# Nanobody variants against a Caenorhabditis SKP1 component POZ domain-containing protein

Target sequence: MTICEIKLKFPNSPEPVVLKDKETIKKIPVILRAINIHNIDCETTDTIVKDPIEIPFPFETGQFFFDNILKYKRPAEPLKTKVTEYKEASEKSIEQLKEYMEIAEFMECDDFMRSIAFVLAKKFDKKTDAQIVPHFPASSV

Starting nanobody, numbered sequentially along the chain: DVQLQASGGGSVQAGGSLRLSCVASQNLLTLFAMGWYRQVPGSQRERVALIISSYLDYAGSVEGRFTISRDNAKNSIYLQMNNLKPEDSAVYYCRAWKLSGYWGQGTQVTVSS

This is the structural model for those sequences.
């Protein structure tokens, strides 16, 4: 089994975080392609990426994303799926969930994004007829 | 807030080239990522190019033909588009991330056969 280590830097963290979990890396297309463009193939070659990849999201958002990326799968049958299948996400505020949608889109992680969208939809079912629509903060102020 | 102004669109024959520009209202060194998206009417925006740290990423449909770059002195992000095809016709938007994503206004690119 090959070794793969990637350094991730977040805006609000003084030190890079080391990601060593190869299965997590393989689930994140943007990171995987960025490594491969530099002629680094973690699947066949022991790899330690020296230059950090700067993730344009708060550390807490990145931590949630990396902690759950492997276990969150899109709901196969949304009408039969209980929100408790995504317990960690179900405990988050709408604002936090919107940020998770943004990091999911940035990282091109569709299963994670659809999982978060499902949780958002359940929070809106009690108050509106609206489709799943992330709420983004206004750019003014 | 980051304001972005995209320009450089226009009409070109298939096989031609265009260079899009995007000027940011803030120093590019304060931005964590920058990218270009495109949208055909009736479709969702798709990302075609991304700069993240020292790494570049491209959609498969434009790889080898498009190049994203930055000029920190001019607070500008560029998309060099070579060997253009009619299917590249779209409104092109630049985007930048500080802690949130910010969108520029679109610029139209039209490629005739």
């Amino acid at each position: 089994m090959t070794i793969c280590e990637i350094k991730l830097k977040f805006p609000n963290s003084p030190e890079p975080v080391v990601l060593k979990d190869k299965e997590t890396i393989k689930k994140i297309p943007v990171i995987l392609r960025a490594i491969n463009i530099h002629n680094i193939d973690c699947e066949t070659t022991d790899t330690i990426v020296k230059d950090p990849i700067e993730i344009p999201f708060p550390f807490e958002t990145g931590q949630f994303f990396f902690d759950n990326i492997l276990k969150y799968k899109r709901p196969a049958e949304p009408l039969k799926t209980k929100v408790t299948e995504y317990k960690e996400a179900s405990e988050k505020s709408i604002e936090q969930l919107k940020e998770y949608m943004e990091i999911a889109e940035f990282m091109e992680c569709d299963d994670f994004m659809r999982s978060i969208a499902f949780v958002l939809a359940k929070k809106f079912d009690k108050k509106t007829d609206a489709q799943i629509v992330p709420h983004f903060p206004a750019s003014s102020v | 807030d980051v304001q972005l102004q995209a320009s450089g669109g226009g009409s070109v024959q298939a096989g031609g080239s265009l260079r899009l520009s995007c000027v940011a209202s803030q120093n590019l060194l304060t931005l964590f990522a920058m990218g270009w998206y495109r949208q055909v009417p009736g479709s969702q925006r798709e990302r075609v190019a991304l700069i993240i740290s020292s790494y570049l990423d491209y959609a498969g449909s434009v790889e080898g033909r498009f190049t994203i770059s930055r000029d920190n002195a001019k607070n500008s992000i560029y998309l060099q588009m070579n060997n253009l095809k009619p299917e590249d016709s779209a409104v092109y938007y630049c985007r930048a991330w500080k802690l949130s994503g910010y969108w520029g206004q679109g610029t139209q690119v039209t490629v005739s056969s």

All structures and binding outcomes here were computed, and none was measured.

## Round 1: phenylalanine 32 to lysine, tryptophan 97 to tyrosine, leucine 99 to asparagine

Before mutation, binder Phe32 lay against target Pro11 and Pro56, Trp97 against target Pro56 and Phe106, and Leu99 against target Pro11 and Pro58. Predicted binding improved, and this variant became the template, the best design so far and the base for further mutations.

Lys32 met target Glu54, Tyr97 kept the tryptophan's partners, and Asn99 only grazed the surface. Binder Ala33 gained target Pro56, while binder Ser53 lost a hydrogen bond to the Glu54 backbone. No single mutation could be credited.

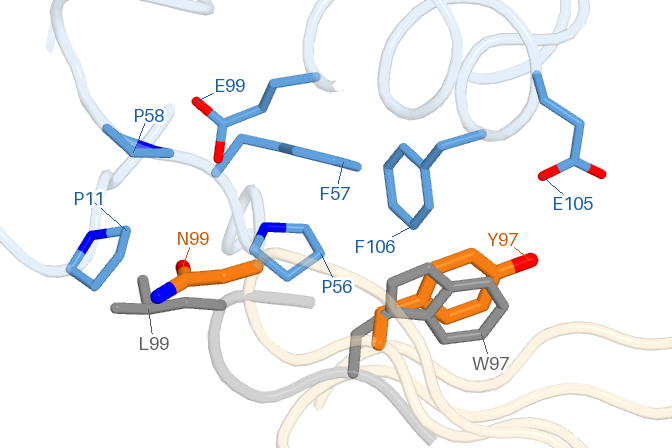
Leucine 99 to asparagine and tryptophan 97 to tyrosine, old side chains gray and new orange, with target residues including Pro56, Pro58 and Phe106 in blue. The close-ups each come from a single predicted structure, whose polar contacts are dashed; a bond that most other predictions lack is treated as absent in the text.

## Round 2: tyrosine 55 to phenylalanine

Binder Tyr55, in CDR2, touched target Ala34, Ile37 and Ile53 and hydrogen-bonded to the Ala34 backbone. The prediction placed phenylalanine above the template, and it was carried forward.

Phe55 rested on target Arg33, Ala34 and Ile37. This largely nonpolar patch may have suited a ring without a hydroxyl.

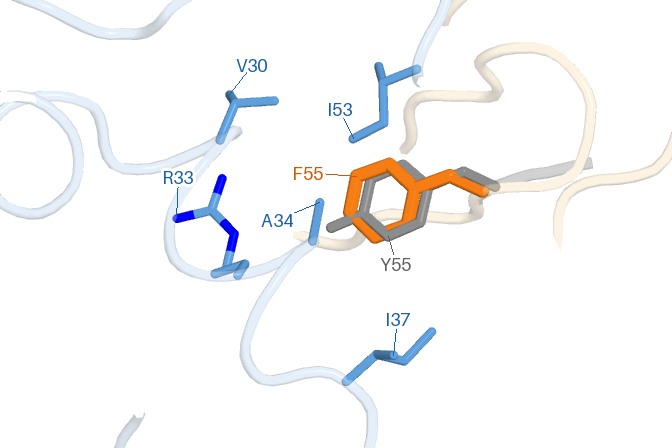
Tyrosine 55 to phenylalanine, with target Arg33, Ala34, Ile37 and Ile53.

## Round 3: isoleucine 52 to lysine, phenylalanine 55 to aspartate, serine 100 to asparagine

Binder Ile52 contacted target Ile53, Glu54 and Phe106, Phe55 covered the patch around target Ala34, and Ser100 brushed target Glu102. With all three mutations in place, modelled binding was far weaker than for the template.

No reliable pose emerged. Putting charges against nonpolar surface was a plausible cause.

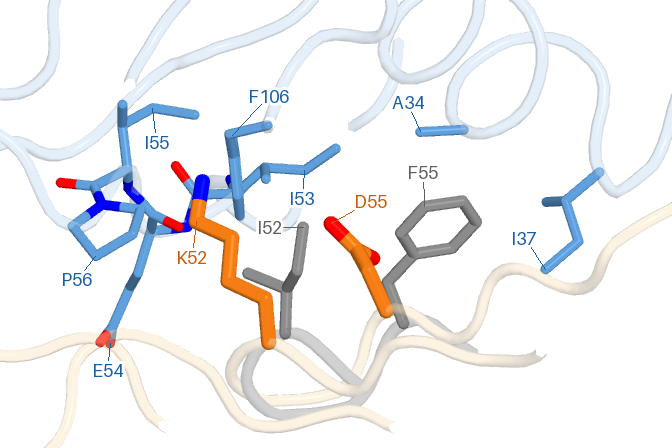
Isoleucine 52 to lysine and phenylalanine 55 to aspartate, overlaid on the template's pose near target Ala34, Ile53 and Phe106.

## Round 4: isoleucine 52 to leucine, aspartate 57 to alanine, arginine 95 to tyrosine

Binder Ile52 touched target Ile53, Glu54 and Phe106. Asp57 formed a salt bridge with target Arg33, as Arg95 did with target Glu102 and Glu105. The combined change badly hurt predicted binding.

The variant could not be placed with confidence, perhaps because both charged anchors were gone.

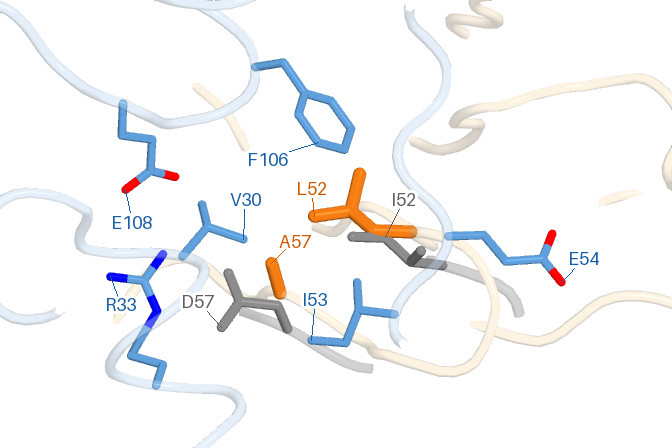
Isoleucine 52 to leucine and aspartate 57 to alanine, overlaid on the template's pose near target Arg33, Ile53 and Phe106.

## Round 5: isoleucine 52 to phenylalanine

Binder Ile52, against target Ile53, Glu54 and Phe106, was mutated alone. The computed result was a gain, making this the new template.

Phe52 kept target Ile53 and Phe106 and exchanged Glu54 for Val30, suggesting that the larger ring filled a hydrophobic site better. Binder Ser53 settled against target Glu54, although binder Lys32, Ala33 and Phe55 gave up some packing.

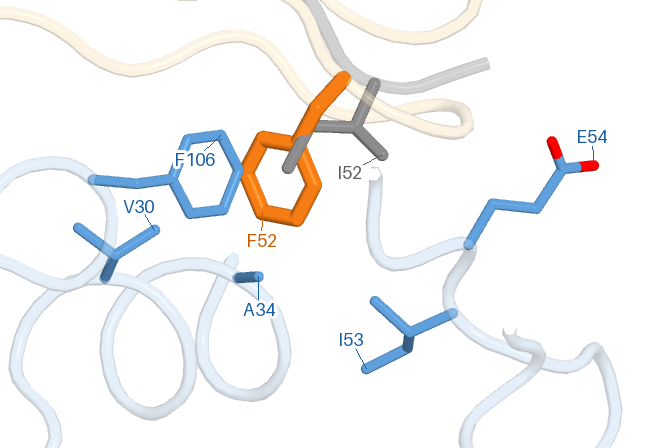
Isoleucine 52 to phenylalanine, with target Val30, Ile53 and Phe106.

## Round 6: serine 53 to threonine

Binder Ser53 sat against target Glu54 and hydrogen-bonded to its backbone. With threonine, predicted binding suffered greatly.

There was no dependable pose. The added methyl group may not have fitted so near the target backbone.

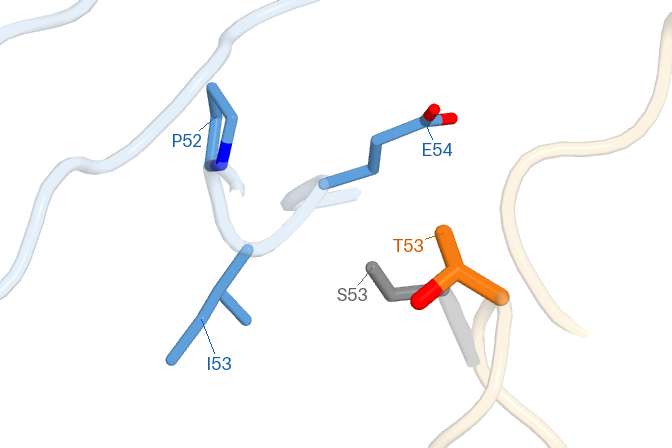
Serine 53 to threonine, overlaid on the template's pose near target Pro52, Ile53 and Glu54.

## Round 7: alanine 33 to proline, phenylalanine 52 to tyrosine, serine 53 to glycine

Binder Ala33 touched target Pro56, Phe52 occupied the hydrophobic site, and Ser53 held target Glu54. Modelling put the triple mutant far below the template.

The pose shifted. Pro33 contacted target Pro56 and Phe106, but Tyr52 and Gly53 merely skimmed target Glu54. The loosened CDR2 packing probably mattered, whichever mutation caused it.

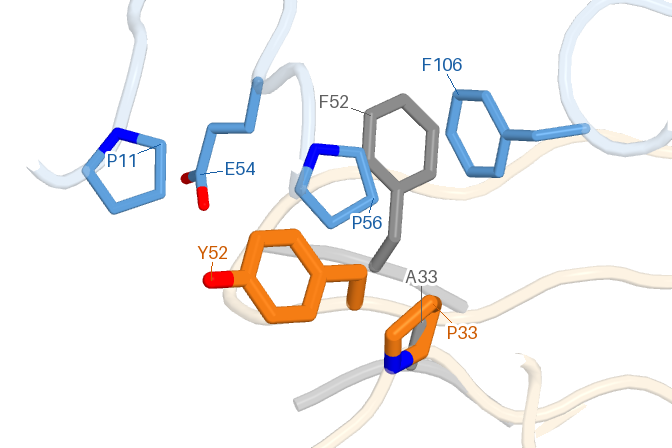
Phenylalanine 52 to tyrosine and alanine 33 to proline, with the template overlaid on the new pose near target Glu54, Pro56 and Phe106.

## Round 8: leucine 31 to phenylalanine, lysine 32 to asparagine, serine 54 to aspartate

Binder Leu31 and Ser54 had no stable target contact, and Lys32 only grazed target Glu54. With these mutations, expected binding was weaker than for the template.

Phe31 and Asp54 found no steady partner, while Asn32 met target Pro56. Binder Ala33, Tyr97 and Asn99 gained contacts, and Phe55 lost target Ile53. These mixed changes did not clearly explain the decline.

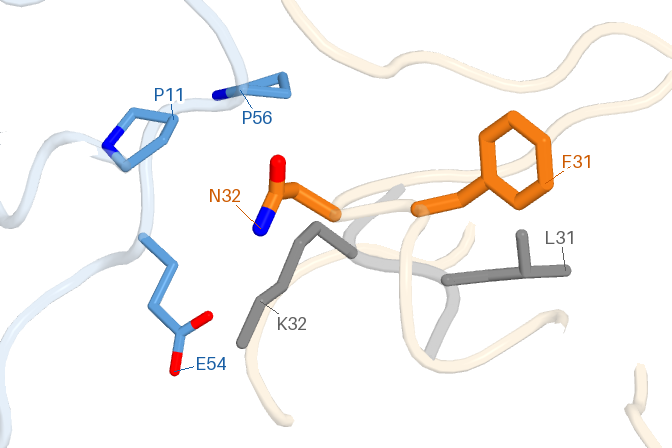
Lysine 32 to asparagine and leucine 31 to phenylalanine, with target Pro11, Glu54 and Pro56.

## Round 9: alanine 33 to leucine, phenylalanine 55 to methionine, aspartate 57 to proline

Binder Ala33 lay on target Pro56, Phe55 lay on target Ala34 and Ile53, and Asp57 paired with target Arg33. Replacing all three severely hurt modelled binding.

No convincing pose was found. Crowding, loss of the ring or loss of the salt bridge could each have contributed.

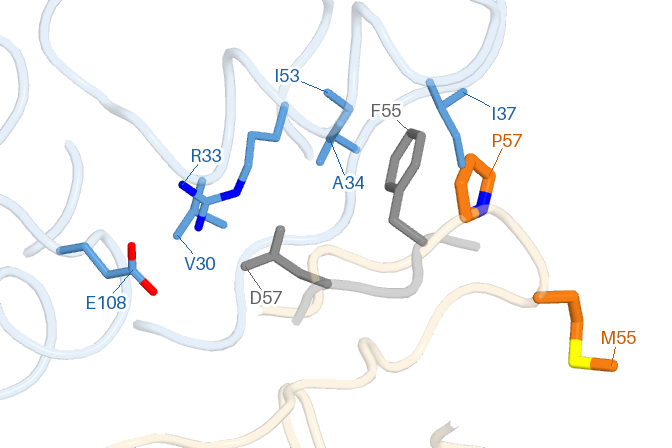
Phenylalanine 55 to methionine and aspartate 57 to proline, overlaid on the template's pose near target Arg33, Ala34 and Ile53.

## Round 10: phenylalanine 52 to lysine

Binder Phe52 nestled among target Val30, Ile53 and Phe106. For the lysine variant, the predicted result was a large loss relative to the template.

Its placement was uncertain, consistent with the cost of burying a charge among hydrophobic side chains.

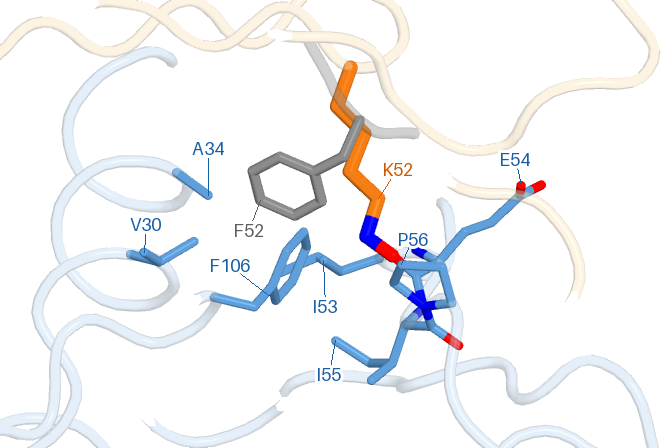
Phenylalanine 52 to lysine, with target Val30, Ile53 and Phe106.

## Round 11: phenylalanine 55 to tryptophan

Binder Phe55 contacted target Ala34 and Ile53. With tryptophan, computed binding suffered.

Trp55 kept both partners, added target Ile35, His38, Val49 and Asp51, and hydrogen-bonded to the target's Pro52 backbone. However, binder Ser53 lost its hydrogen bond to target Glu54. The bulkier ring may have gained its contacts by unseating the rest of CDR2.

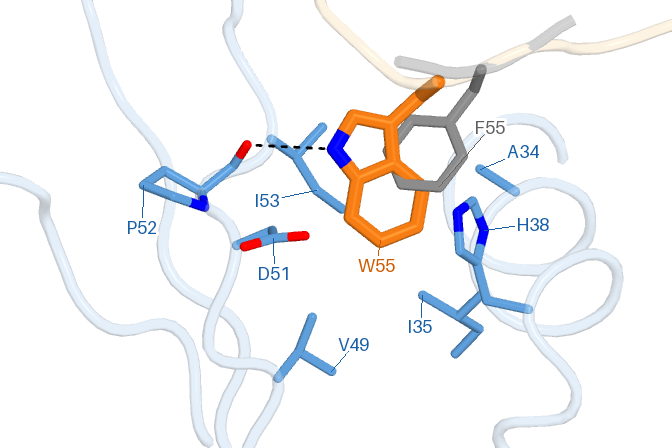
Phenylalanine 55 to tryptophan, with target Ala34, His38, Pro52 and Ile53.

## Round 12: lysine 32 to glycine

Binder Lys32, in CDR1, made only glancing contact with target Glu54. The prediction placed glycine about level with the template, so lysine stayed.

Gly32 brushed target Pro56, and binder Ala33 regained target Phe106. The lysine side chain apparently contributed little.

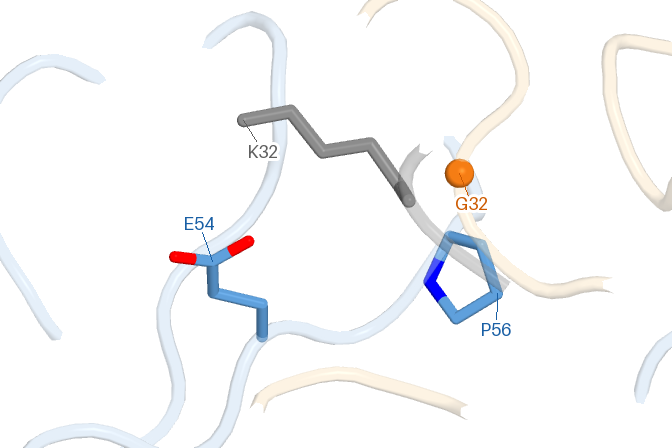
Lysine 32 to glycine, with target Glu54 and Pro56.

## Round 13: aspartate 57 to tyrosine

Binder Asp57 paired with target Arg33, close to the like charge of target Glu108. With tyrosine in place, predicted binding was far weaker than for the template.

The pose was unresolved. Losing the salt bridge likely outweighed any relief from repulsion.

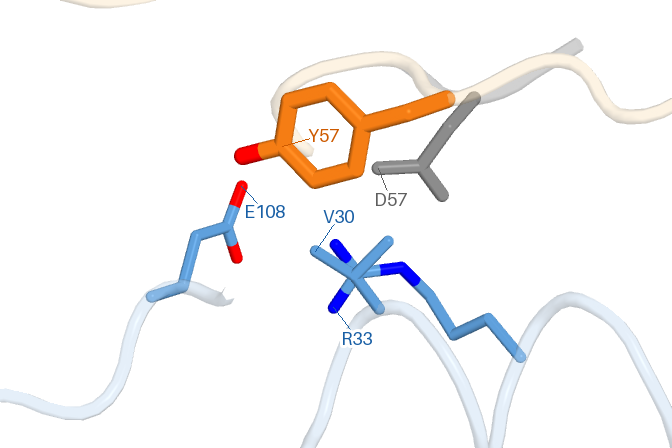
Aspartate 57 to tyrosine, overlaid on the template's pose near target Arg33 and Glu108.

## Round 14: phenylalanine 52 to serine

Binder Phe52 spanned target Val30, Ile53 and Phe106. The change to serine sharply hurt computed binding.

Ser52 made no lasting contact, and binder Ser53 and Ser54 rearranged around target Ile53 and Glu54. A small polar residue presumably left the hydrophobic site unfilled.

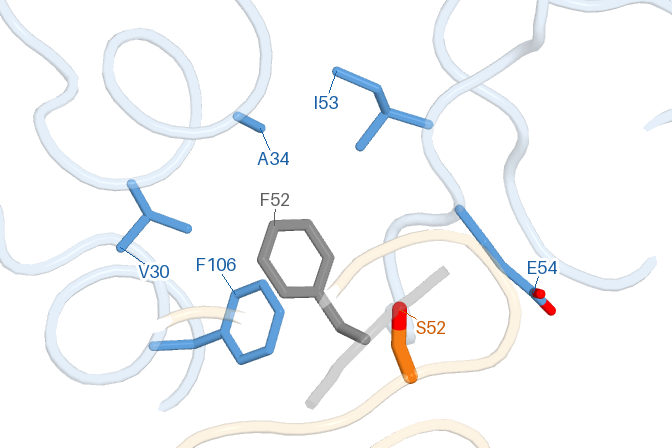
Phenylalanine 52 to serine, with target Val30, Ile53 and Phe106.

## Round 15: alanine 33 to tryptophan

Binder Ala33, in CDR1, rested on target Pro56. For the tryptophan variant, the modelled result was a large loss against the template.

No trustworthy pose emerged, possibly because the ring was too big for the space.

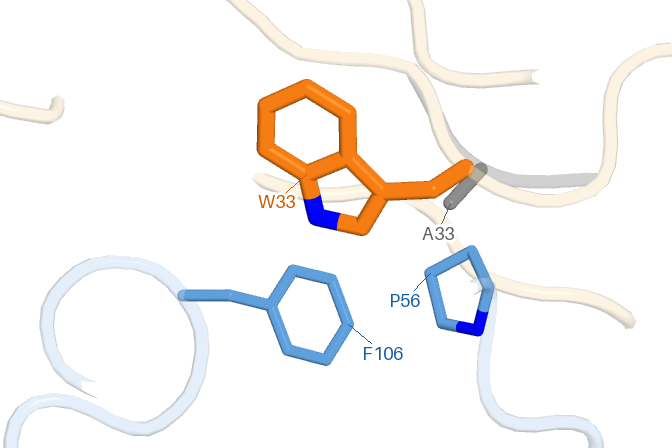
Alanine 33 to tryptophan, overlaid on the template's pose near target Pro56 and Phe106.

## Round 16: tyrosine 97 to threonine

Binder Tyr97, in CDR3, lay across target Pro56 and Phe106. With threonine, predicted binding suffered heavily.

The pose moved, leaving Thr97 just reaching target Glu102. Binder Phe52 lost target Val30 and Phe106, binder Ser53 lost its hydrogen bond, and binder Arg47 neared the like-charged target Arg33. An aromatic ring here seemed to steady the whole interface.

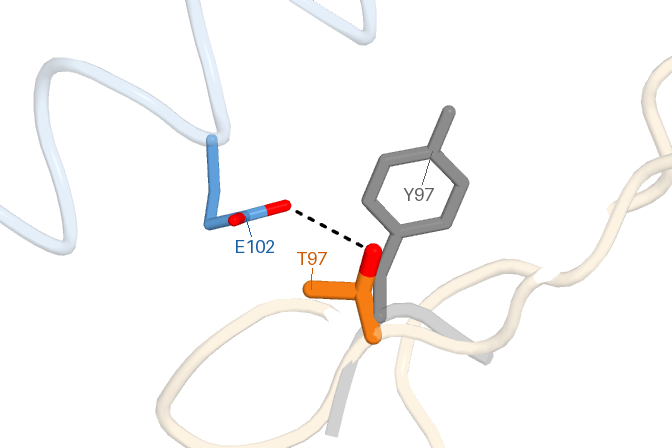
Tyrosine 97 to threonine, with the template overlaid on the new pose near target Glu102.

## Round 17: aspartate 57 to threonine

Binder Asp57 supplied the salt bridge to target Arg33. Modelling placed threonine far below the template.

Thr57 hydrogen-bonded to that arginine, but the pose shifted and binder Ser53 lost its bond to target Glu54. A neutral hydrogen bond apparently could not replace the charge pair.

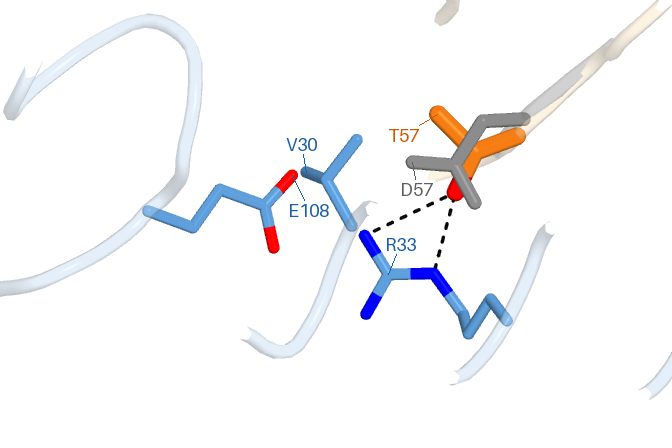
Aspartate 57 to threonine, with target Val30, Arg33 and Glu108.

## The final design and what the predictions favored

The round 5 template was the best overall, with predicted binding far better than the start. It carried Lys32, Phe52, Phe55, Tyr97 and Asn99.

Final sequence: DVQLQASGGGSVQAGGSLRLSCVASQNLLTLKAMGWYRQVPGSQRERVALIFSSFLDYAGSVEGRFTISRDNAKNSIYLQMNNLKPEDSAVYYCRAYKNSGYWGQGTQVTVSS

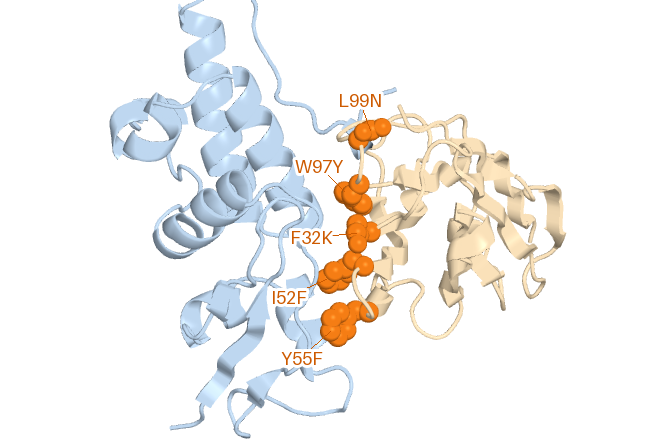
The final complex, target pale blue and binder pale orange, with side chains that differ from the start as orange spheres.

The predictions favored an aromatic core on the binder: Phe52 against target Val30, Ile53 and Phe106, Phe55 against target Ala34 and Ile53, and a ring at 97 over target Pro56 and Phe106. Beside these they favored small residues, with Ala33 on target Pro56 and Ser53 at the backbone of target Glu54.

Complementary charges surrounded this core, pairing binder Asp57 with target Arg33 and binder Arg95 with target Glu102 and Glu105, although Arg95 was never mutated alone. In the unvaried framework, Tyr37 hydrogen-bonded to target Glu105, Arg47 paired with target Glu108, and Leu50 touched target Phe106.

Binder position 32 tolerated losing its side chain. The predictions disfavored charged or small polar residues at 52, tyrosine or tryptophan at 55, great bulk at 33, threonine at 53 or 97, and removal of the negative charge at 57.